# Variants of a minibinder against ribosomal protein uL18

The target is the bacterial large ribosomal subunit protein uL18.

Target sequence: MKKQSKLQRKRRVRAKVSGTSTRPRLSVFRSSKFIYAQIIDDTKSKTLVSFSSRNLPAKVAKIAKTEVAGLVGEELAKRAKRKKITKVVFDRGSYKYHGRIEALAEGARKGGLKF

Starting binder sequence: DNEFSSEAFKNPKTQKEVFEMMDAMTEFAEKNGTENEKKIIKKIIDKLKEALKKGDKKEMKKLKEELEKLKDKFSPEIKFMAKVLIVLIKKLLQ

Backbone model:
Amino acid sequence: MKKQSKLQRKRRVRAKVSGTSTRPRLSVFRSSKFIYAQIIDDTKSKTLVSFSSRNLPAKVAKIAKTEVAGLVGEELAKRAKRKKITKVVFDRGSYKYHGRIEALAEGARKGGLKF
Amino acid sequence: DNEFSSEAFKNPKTQKEVFEMMDAMTEFAEKNGTENEKKIIKKIIDKLKEALKKGDKKEMKKLKEELEKLKDKFSPEIKFMAKVLIVLIKKLLQ
């Protein structure tokens, strides 16, 4: 019999990513309309920085999703640097590291975040 | 995504979609930009629309370069939108 919960087990066995005040967590959320990223201090349950493509018209953000994801990552990193945040732990959640998720991460690195 | 030979510029469905995107960007600038930024963005977008209608890739490249030079002088929200517009122009020119 095939295992219908393979995806759930895969998420369960992967180590849960947590951030601290000195190395907060870079968390990403992706929808069909936009991409959103935040830097979270898990010891305080506090979002320190966030940025998304939500402010762009949905039709515009849709056309260049990968490139826009990269721009979102870069802008997030720039805002993080203004708050003296340079080191993070990247949390891709259940998303695969490719496409928009990879583009966002590479953009964040280009913007000066280390992870 | 880049169908930019003269067929891409003459495909009514593709052209309509690009015009709608450019109108949305103009509206975004009207809501979020300074008076000077609104004027600049509208002027560039109007010229881009005319270049697209004419298949004038040279003019589109010129407008992209103008945006590249100007974007760092824009306020943060308009700068981000300008970067996205530059990506759109690059795709149209591919």
């Amino acid at each position: 019999m095939k295992k219908q919960s393979k995806l759930q087990r895969k998420r369960r066995v992967r180590a849960k990513v947590s951030g601290t005040s000195t190395r907060p967590r870079l968390s990403v959320f992706r929808s069909s309309k936009f991409i959103y990223a935040q830097i979270i201090d898990d010891t305080k349950s506090k979002t320190l920085v966030s940025f998304s493509s939500r402010n762009l018209p949905a039709k515009v953000a849709k056309i260049a999703k990968t490139e826009v994801a990269g721009l979102v990552g870069e802008e997030l990193a720039k805002r993080a640097k203004r708050k003296k945040i340079t080191k993070v732990v990247f949390d891709r959640g259940s998303y695969k590291y490719h496409g928009r998720i990879e583009a966002l991460a590479e953009g964040a690195r280009k913007g000066g975040l280390k992870f | 995504d880049n169908e930019f030979s003269s067929e891409a510029f003459k495909n009514p469905k593709t052209q309509k979609e690009v015009f709608e995107m450019m109108d949305a960007m103009t509206e975004f600038a009207e809501k979020n930009g300074t008076e000077n930024e609104k004027k600049i963005i509208k002027k560039i977008i109007d010229k881009l629309k005319e270049a697209l209608k004419k298949g004038d890739k040279k003019e589109m490249k010129k407008l992209k370069e103008e945006l590249e030079k100007l974007k760092d002088k824009f306020s943060p929200e308009i700068k981000f939108m300008a970067k996205v517009l530059i990506v759109l122009i690059k795709k149209l020119l591919q």

All structures and binding outcomes described here are computed predictions, and none has been tested by experiment.

## 1. Ala24 to Leu

Changing Ala24 to Leu in helix 2 of the binder gives a better predicted binder than the starting design. Alanine touches the target's Pro57, whereas leucine reaches target Lys59 and Val60, and its larger nonpolar side chain probably covers this surface more fully. The binder also gains a salt bridge from Glu17 to target Lys62 and loses one from Lys91 to target Glu67. The edit is carried forward.

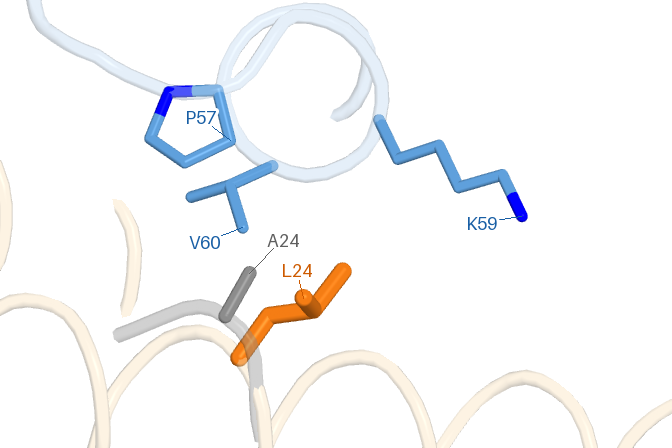
Ala24 to Leu, with the old side chain in gray, the new one in orange, and target Pro57, Lys59 and Val60 in blue. In every panel, a dashed line is a polar contact in that particular model; the text follows the consensus of the predictions, so the two can differ.

## 2. Val87 to Leu

With Val87 changed to Leu in binder helix 5, the modelled interface deteriorates relative to the best design so far. Valine rests against target Ala64 and Glu67, but leucine keeps only Glu67, and the binder's nearby Val84 loses target Val60 and Ile63. The longer side chain may prevent the helix from sitting as closely. Valine is retained.

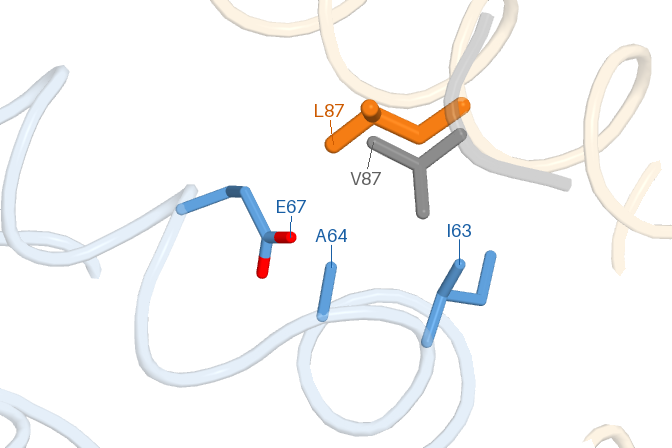
Val87 to Leu beside target Ile63, Ala64 and Glu67.

## 3. Phe28 to Met, Glu77 to Ser and Lys91 to Val

This variant combines Phe28 to Met in helix 2 with Glu77 to Ser and Lys91 to Val in helix 5, and the predicted effect is strongly negative. Beforehand, Phe28 contacts target Leu56 and Pro57, Glu77 hydrogen-bonds to target Asn55, and Lys91 lies against target Ile63. Afterwards, the binder cannot be placed reliably. Disturbing these supports together may be the cause, but no single edit can be blamed. All are discarded.

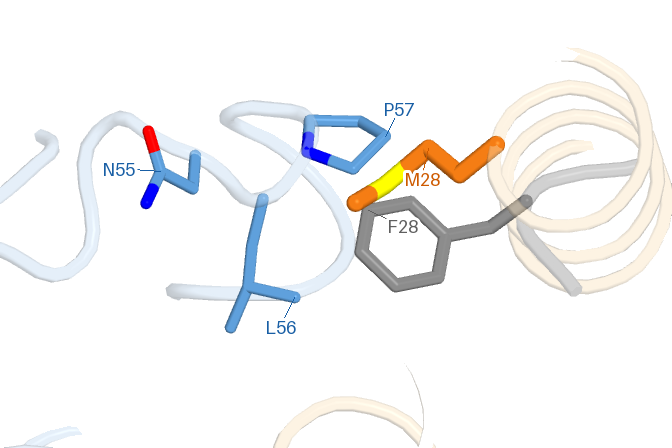
Phe28 to Met with target Asn55, Leu56 and Pro57.

## 4. Met21 to Ile and Met81 to Asn

Met21 to Ile in helix 2 and Met81 to Asn in helix 5 yield a much poorer predicted binder. The binder shifts, and its residue 21 trades target Ile63 for Lys59 and Val60. Met81 has no persistent target contact, and Asn81 only grazes target Leu56. Either the branched isoleucine or the polar asparagine could upset the packing, and neither is kept.

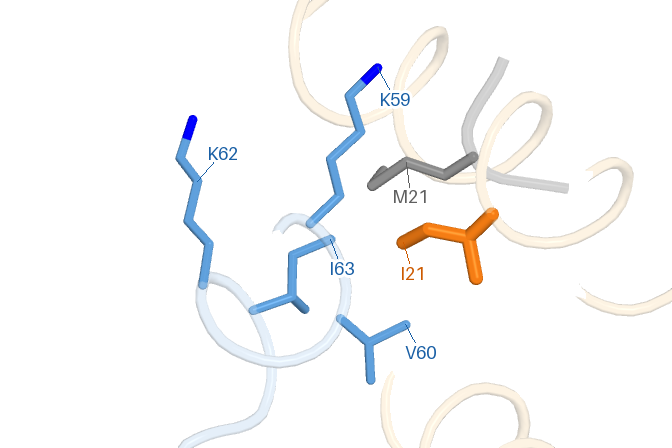
Met21 to Ile near target Lys59, Val60, Lys62 and Ile63.

## 5. Glu17 to Asp, Lys79 to Leu and Phe80 to Trp

When Glu17 to Asp in helix 2 accompanies Lys79 to Leu and Phe80 to Trp in helix 5, the modelled interface deteriorates sharply. The salt bridge from binder residue 17 moves from target Lys62 to Lys59, and Leu79 removes a positive charge near target Lys78. Trp80 occupies much the same target patch as phenylalanine, exchanging Val68 for Leu56, while binder Glu77 loses its hydrogen bond to target Asn55. The bulkier ring may fit poorly, although its effect is not isolated. The variant is dropped.

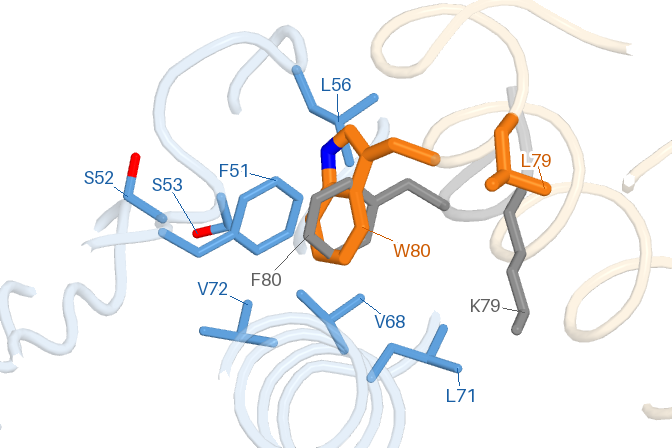
Phe80 to Trp and Lys79 to Leu, with target residues including Phe51, Leu56, Val68, Leu71 and Val72.

## 6. Met81 to Asn

On its own, Met81 to Asn in binder helix 5 has a strongly negative predicted effect. No dependable binding arrangement emerges, even though methionine makes no lasting contact with the target. Direct contacts therefore do not explain the loss; methionine may instead support the binder's own hydrophobic core. This edit could be enough to account for variant 4, and it is again rejected.

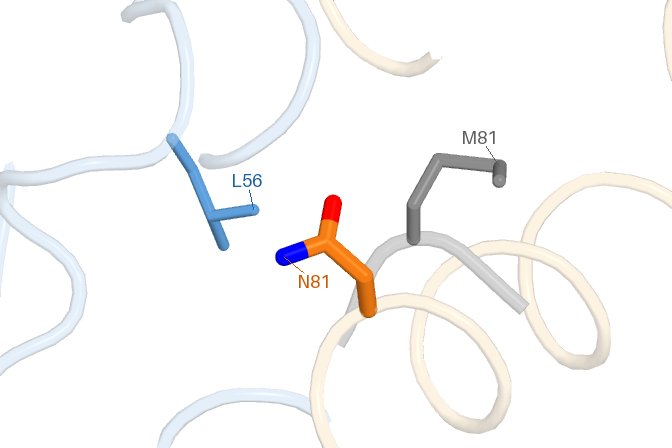
Met81 to Asn with target Leu56.

## 7. Lys73 to Gly and Lys79 to Thr

Pairing Lys73 to Gly in helix 4 with Lys79 to Thr in helix 5 makes a poorer predicted binder. Neither new residue engages the target. Threonine removes the like charge near target Lys78, but binder Phe28 loses its contact with target Pro57. The contacts offer no clear cause, though glycine tends to loosen helices. Both lysines stay.

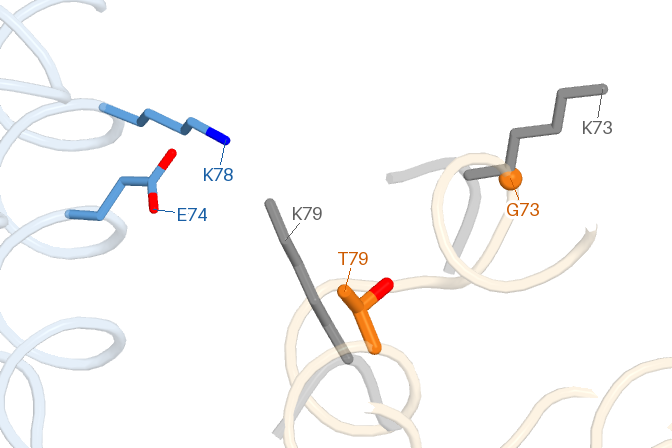
Lys79 to Thr and Lys73 to Gly with target Glu74 and Lys78.

## 8. Leu24 to Ile and Phe80 to Trp

For Leu24 to Ile in helix 2 together with Phe80 to Trp in helix 5, the predicted effect is strongly negative. Ile24 touches target Pro57 in place of Val60, and Trp80 exchanges target Ser53 and Val68 for Asn55 and Leu56. The binder also loses its salt bridge to target Lys62 and its hydrogen bond to target Asn55. Both variants containing Trp80 fare badly, which suggests that the ring is too large, but each has other edits. The best design so far is unchanged.

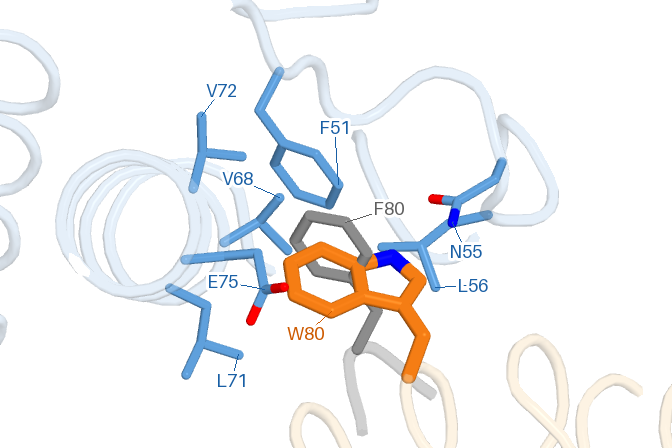
Phe80 to Trp among target residues including Phe51, Asn55, Leu56, Val68 and Leu71.

## 9. Phe74 to Lys, Phe80 to Met and Lys83 to Leu

With Phe74 to Lys in a binder loop, plus Phe80 to Met and Lys83 to Leu in helix 5, the modelled interface improves. Residue 74 has no regular target partner before or after. Met80 keeps target Ser53 and Leu71 but gives up Phe51, Val68 and Val72, while Leu83 retains target Leu71 and adds Glu67. Elsewhere, binder Lys79 forms a salt bridge with target Glu75. A flexible methionine beside a nonpolar leucine may let the helix settle more comfortably, though the contributions cannot be separated. All three edits are carried forward.

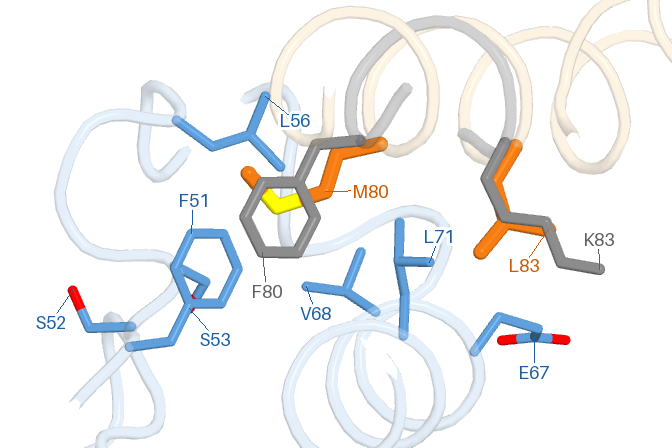
Phe80 to Met and Lys83 to Leu, with target residues including Phe51, Ser53, Glu67 and Leu71.

## 10. Val84 to Thr and Leu88 to Gly

Val84 to Thr and Leu88 to Gly, both in helix 5, produce a far poorer predicted binder. Originally Val84 contacts target Val60 and Ile63, and Leu88 also meets that isoleucine. The edited binder docks differently, with Thr84 against target Tyr36 and hydrogen-bonded to target Gln38, and Gly88 without a partner. Removing nonpolar surface here probably undermines the original site. Neither edit is adopted.

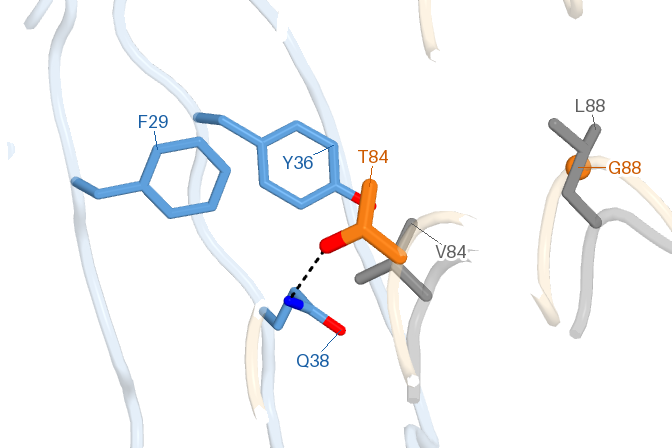
Val84 to Thr and Leu88 to Gly, with the old binder laid onto the new pose beside target Phe29, Tyr36 and Gln38.

## 11. Met21 to Ile and Leu24 to Ile

Changing Met21 to Ile and Leu24 to Ile in helix 2 leaves predicted binding about the same. Each position keeps its target partners, with Ile21 adding Lys59 and Ile24 adding Pro57. These gains may be offset by the loss of the salt bridge to target Lys62 and of binder Leu88's contact with target Ile63. Isoleucine is tolerated here, which points toward the accompanying edits as the trouble in variants 4 and 8. The pair is not carried forward.

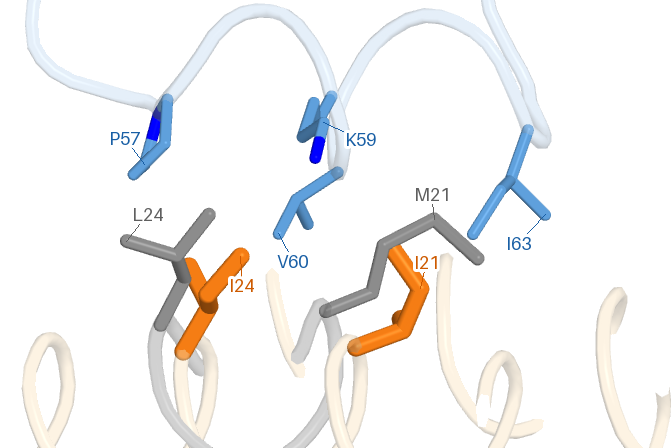
Leu24 to Ile and Met21 to Ile with target Pro57, Lys59, Val60 and Ile63.

## 12. Ala29 to Val and Glu77 to Ile

Ala29 to Val in helix 2 and Glu77 to Ile in helix 5 together have a positive predicted effect. Glu77 has had no stable partner since variant 9, whereas Ile77 lies against target Phe51 and Glu75. Residue 29 stays out of contact. The binder shifts, moving its Met21 from target Ile63 to Pro57 and Val60, and its Glu17 salt bridge from target Lys62 to Lys59. Nonpolar packing against the target's aromatic ring is a plausible benefit, although Val29 may contribute indirectly. Both edits join the best design so far.

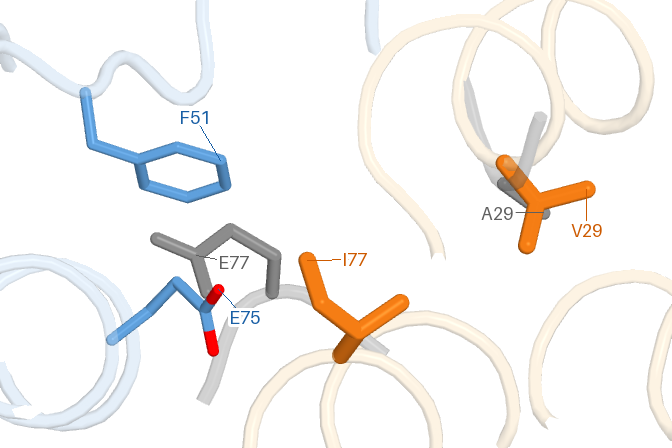
Glu77 to Ile and Ala29 to Val, with the old binder laid onto the new pose beside target Phe51 and Glu75.

## 13. Lys71 to Ala and Met80 to Phe

After the binder edits Lys71 to Ala in helix 4 and Met80 to Phe in helix 5, the modelled interface deteriorates greatly. Neither Lys71 nor Ala71 holds a target contact. Met80 by now sits among target Phe51, Leu56, Val68, Leu71 and Val72. As the binder shifts, Phe80 leaves target Phe51 and Val72 for Val60, Ala64 and Glu67. Phenylalanine served in earlier designs, so any mismatch probably depends on the changed surroundings. The edits are set aside.

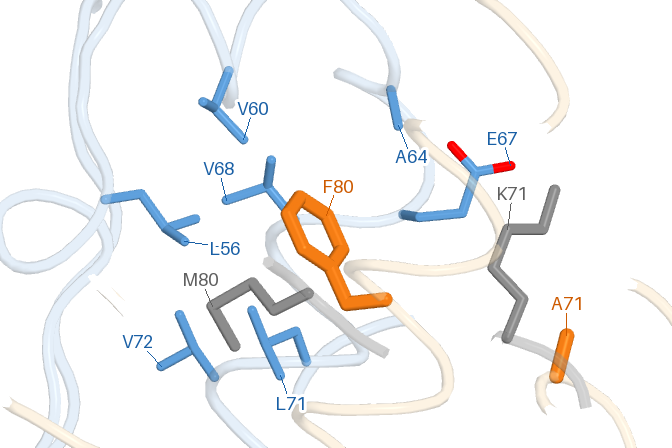
Met80 to Phe and Lys71 to Ala, with target residues including Leu56, Val60, Ala64, Glu67 and Val68.

## 14. Met80 to Ala

The single edit Met80 to Ala gives a much poorer predicted binder. The binder no longer finds a well-defined position on the target. A methyl group presumably cannot fill the space that methionine occupies among target Phe51, Leu56, Val68, Leu71 and Val72, which marks this helix 5 position as a likely anchor. Methionine remains.

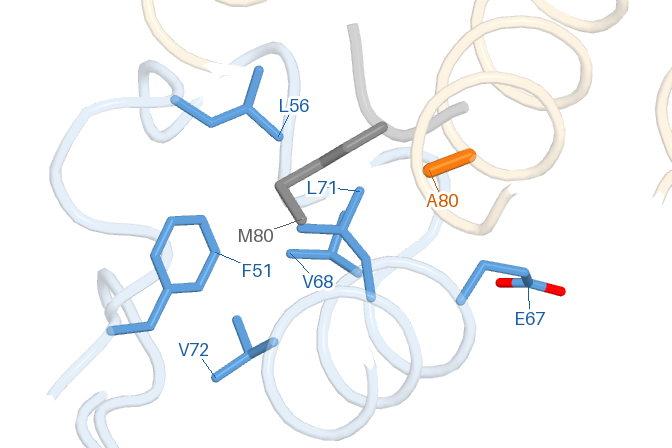
Met80 to Ala with target Phe51, Leu56, Glu67, Val68, Leu71 and Val72.

## 15. Leu24 to Ser, Phe28 to Tyr and Met80 to Phe

Combining Leu24 to Ser and Phe28 to Tyr in helix 2 with Met80 to Phe in helix 5 has a strongly negative predicted effect. Ser24 and Phe80 keep their predecessors' partners, but Tyr28 loses target Phe51, Ser53 and Leu56 and touches only Asn55 and Pro57. The binder moves and loses its Glu17 salt bridge to target Lys59. A more polar face on helix 2 may be responsible, though Phe80 could also contribute. None of the edits is kept.

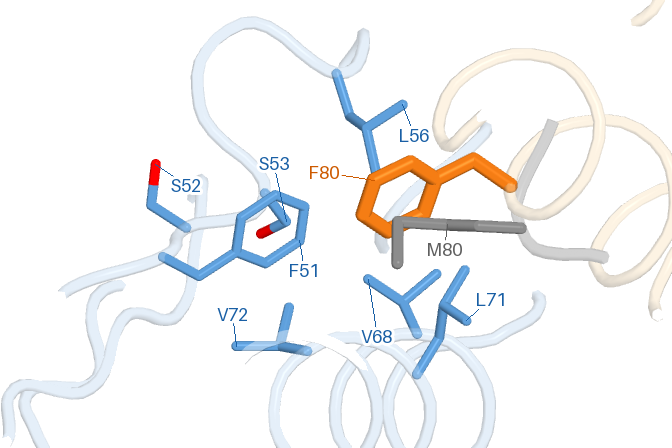
Met80 to Phe, with target residues including Phe51, Leu56, Val68, Leu71 and Val72.

## 16. Phe28 to Lys

With only Phe28 changed to Lys in helix 2, the modelled interface deteriorates severely. Like tyrosine, lysine contacts target Asn55 and Pro57 and gives up Phe51, Ser53 and Leu56. The binder shifts, taking its Met21 and Met25 off target Pro57. This largely hydrophobic patch appears to suit a nonpolar ring much better than a charged chain, and Phe28 is retained.

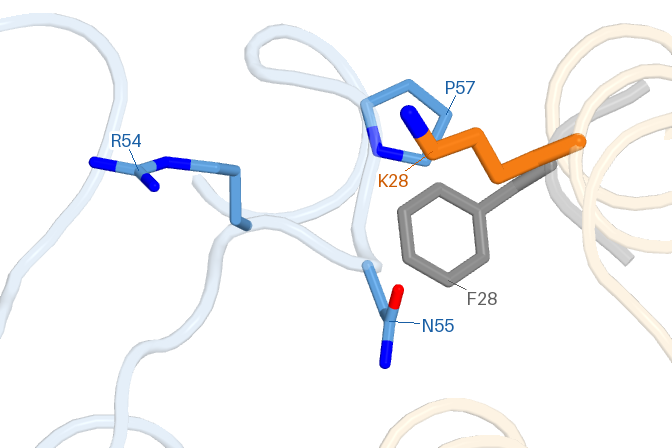
Phe28 to Lys, with the old binder laid onto the new pose beside target Arg54, Asn55 and Pro57.

## 17. Glu17 to Trp

Glu17 to Trp in helix 2 results in a far poorer predicted binder. The salt bridge to target Lys59 gives way to a nonpolar contact with target Val60. Binder Leu24 also loses target Pro57, and binder Phe28 loses target Phe51. The large ring seems both to forfeit a charge pair and to disturb packing along the helix. Glutamate stays.

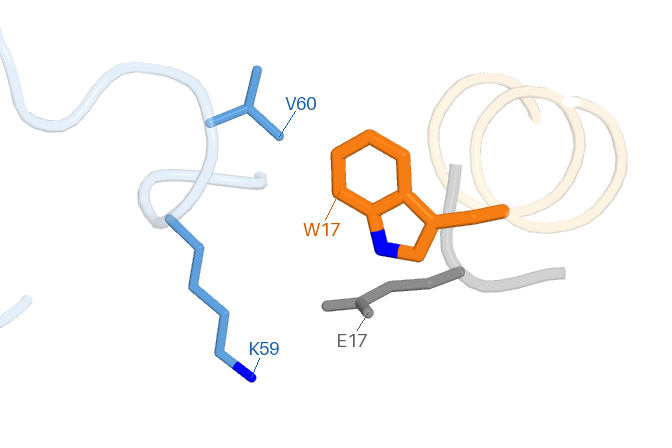
Glu17 to Trp beside target Lys59 and Val60.

## 18. Met21 to Tyr and Pro76 to His

For Met21 to Tyr in helix 2 with Pro76 to His in helix 5, the predicted effect is strongly negative. Tyr21 hydrogen-bonds to the backbone of target Val60 and trades target Pro57 for Ile63. His76 meets target Phe51, whereas proline lies against target Glu74 and Glu75. The binder shifts, drawing its Leu24 and Met25 away from target Pro57 and breaking the Glu17 salt bridge. The new contacts apparently do not repay this displacement, and both edits are discarded.

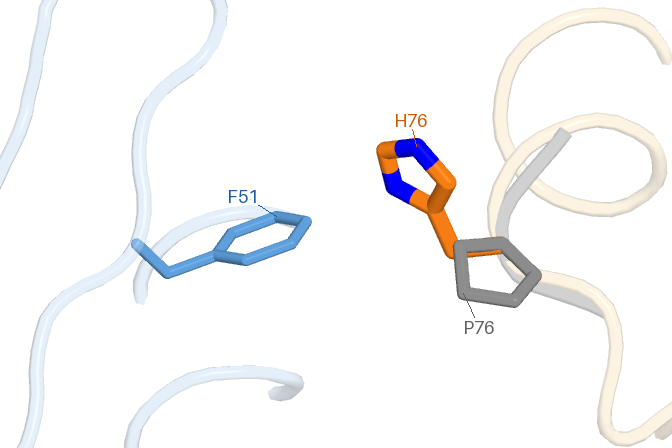
Pro76 to His, with the old binder laid onto the new pose beside target Phe51.

## 19. Val84 to Trp

When Val84 is changed to Trp in helix 5, the modelled interface deteriorates sharply. Valine fits against target Pro57, Val60 and Ala61, while tryptophan meets target Lys59 and Val60. Binder Val87 and Leu88 both lose target Val60, suggesting that the bulky ring props this end of the helix away. The edit is rejected.

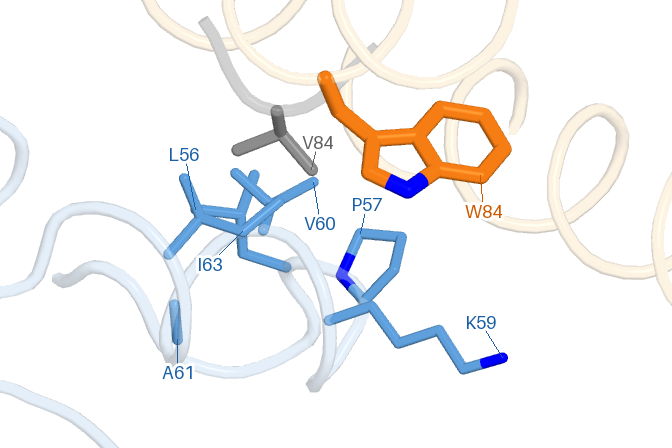
Val84 to Trp, with target residues including Pro57, Lys59, Val60 and Ala61.

## The final design and what the predictions favor

The best design overall is variant 12, a far better predicted binder than the starting design, with a confidently modelled interface. It carries Ala24 to Leu, Ala29 to Val, Phe74 to Lys, Glu77 to Ile, Phe80 to Met and Lys83 to Leu.

Final binder sequence: DNEFSSEAFKNPKTQKEVFEMMDLMTEFVEKNGTENEKKIIKKIIDKLKEALKKGDKKEMKKLKEELEKLKDKKSPIIKMMALVLIVLIKKLLQ

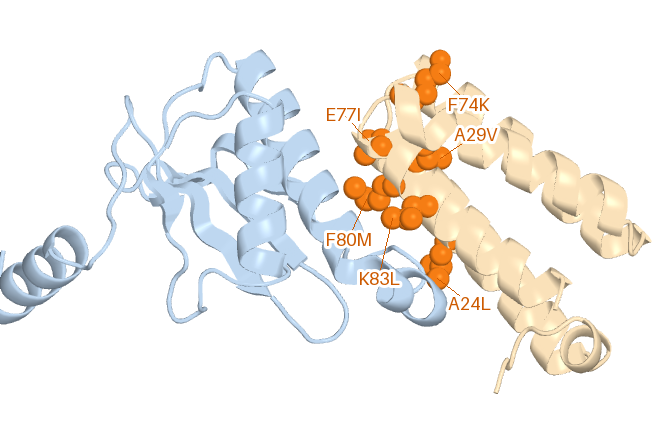
The final complex, with the target in pale blue, the binder in pale orange, and side chains that differ from the start as orange spheres.

The predictions favor a mainly nonpolar face on binder helices 2 and 5. Position 80 calls for a sizeable hydrophobic side chain, methionine in this design, to reach target Phe51, Leu56, Val68, Leu71 and Val72. Position 28 favors phenylalanine against target Phe51 and Leu56. Medium-sized nonpolar residues at binder positions 21 and 24 cover the region around target Pro57 and Val60, where compact valines are favored at binder positions 84 and 87. Binder Ile77 and Leu83 extend this face, although each arrives alongside other edits. At the rim, the binder's acidic residues pair with target lysines: Glu3 and Glu17 with Lys59, and Glu37 with Lys78.

Single edits to the binder argue against alanine at 80, lysine at 28, tryptophan at 17 or 84, leucine at 87, and asparagine in place of the apparently structural Met81. Combined edits argue less directly against tryptophan at 80, a return to phenylalanine there in the final surroundings, and glycine within the helices.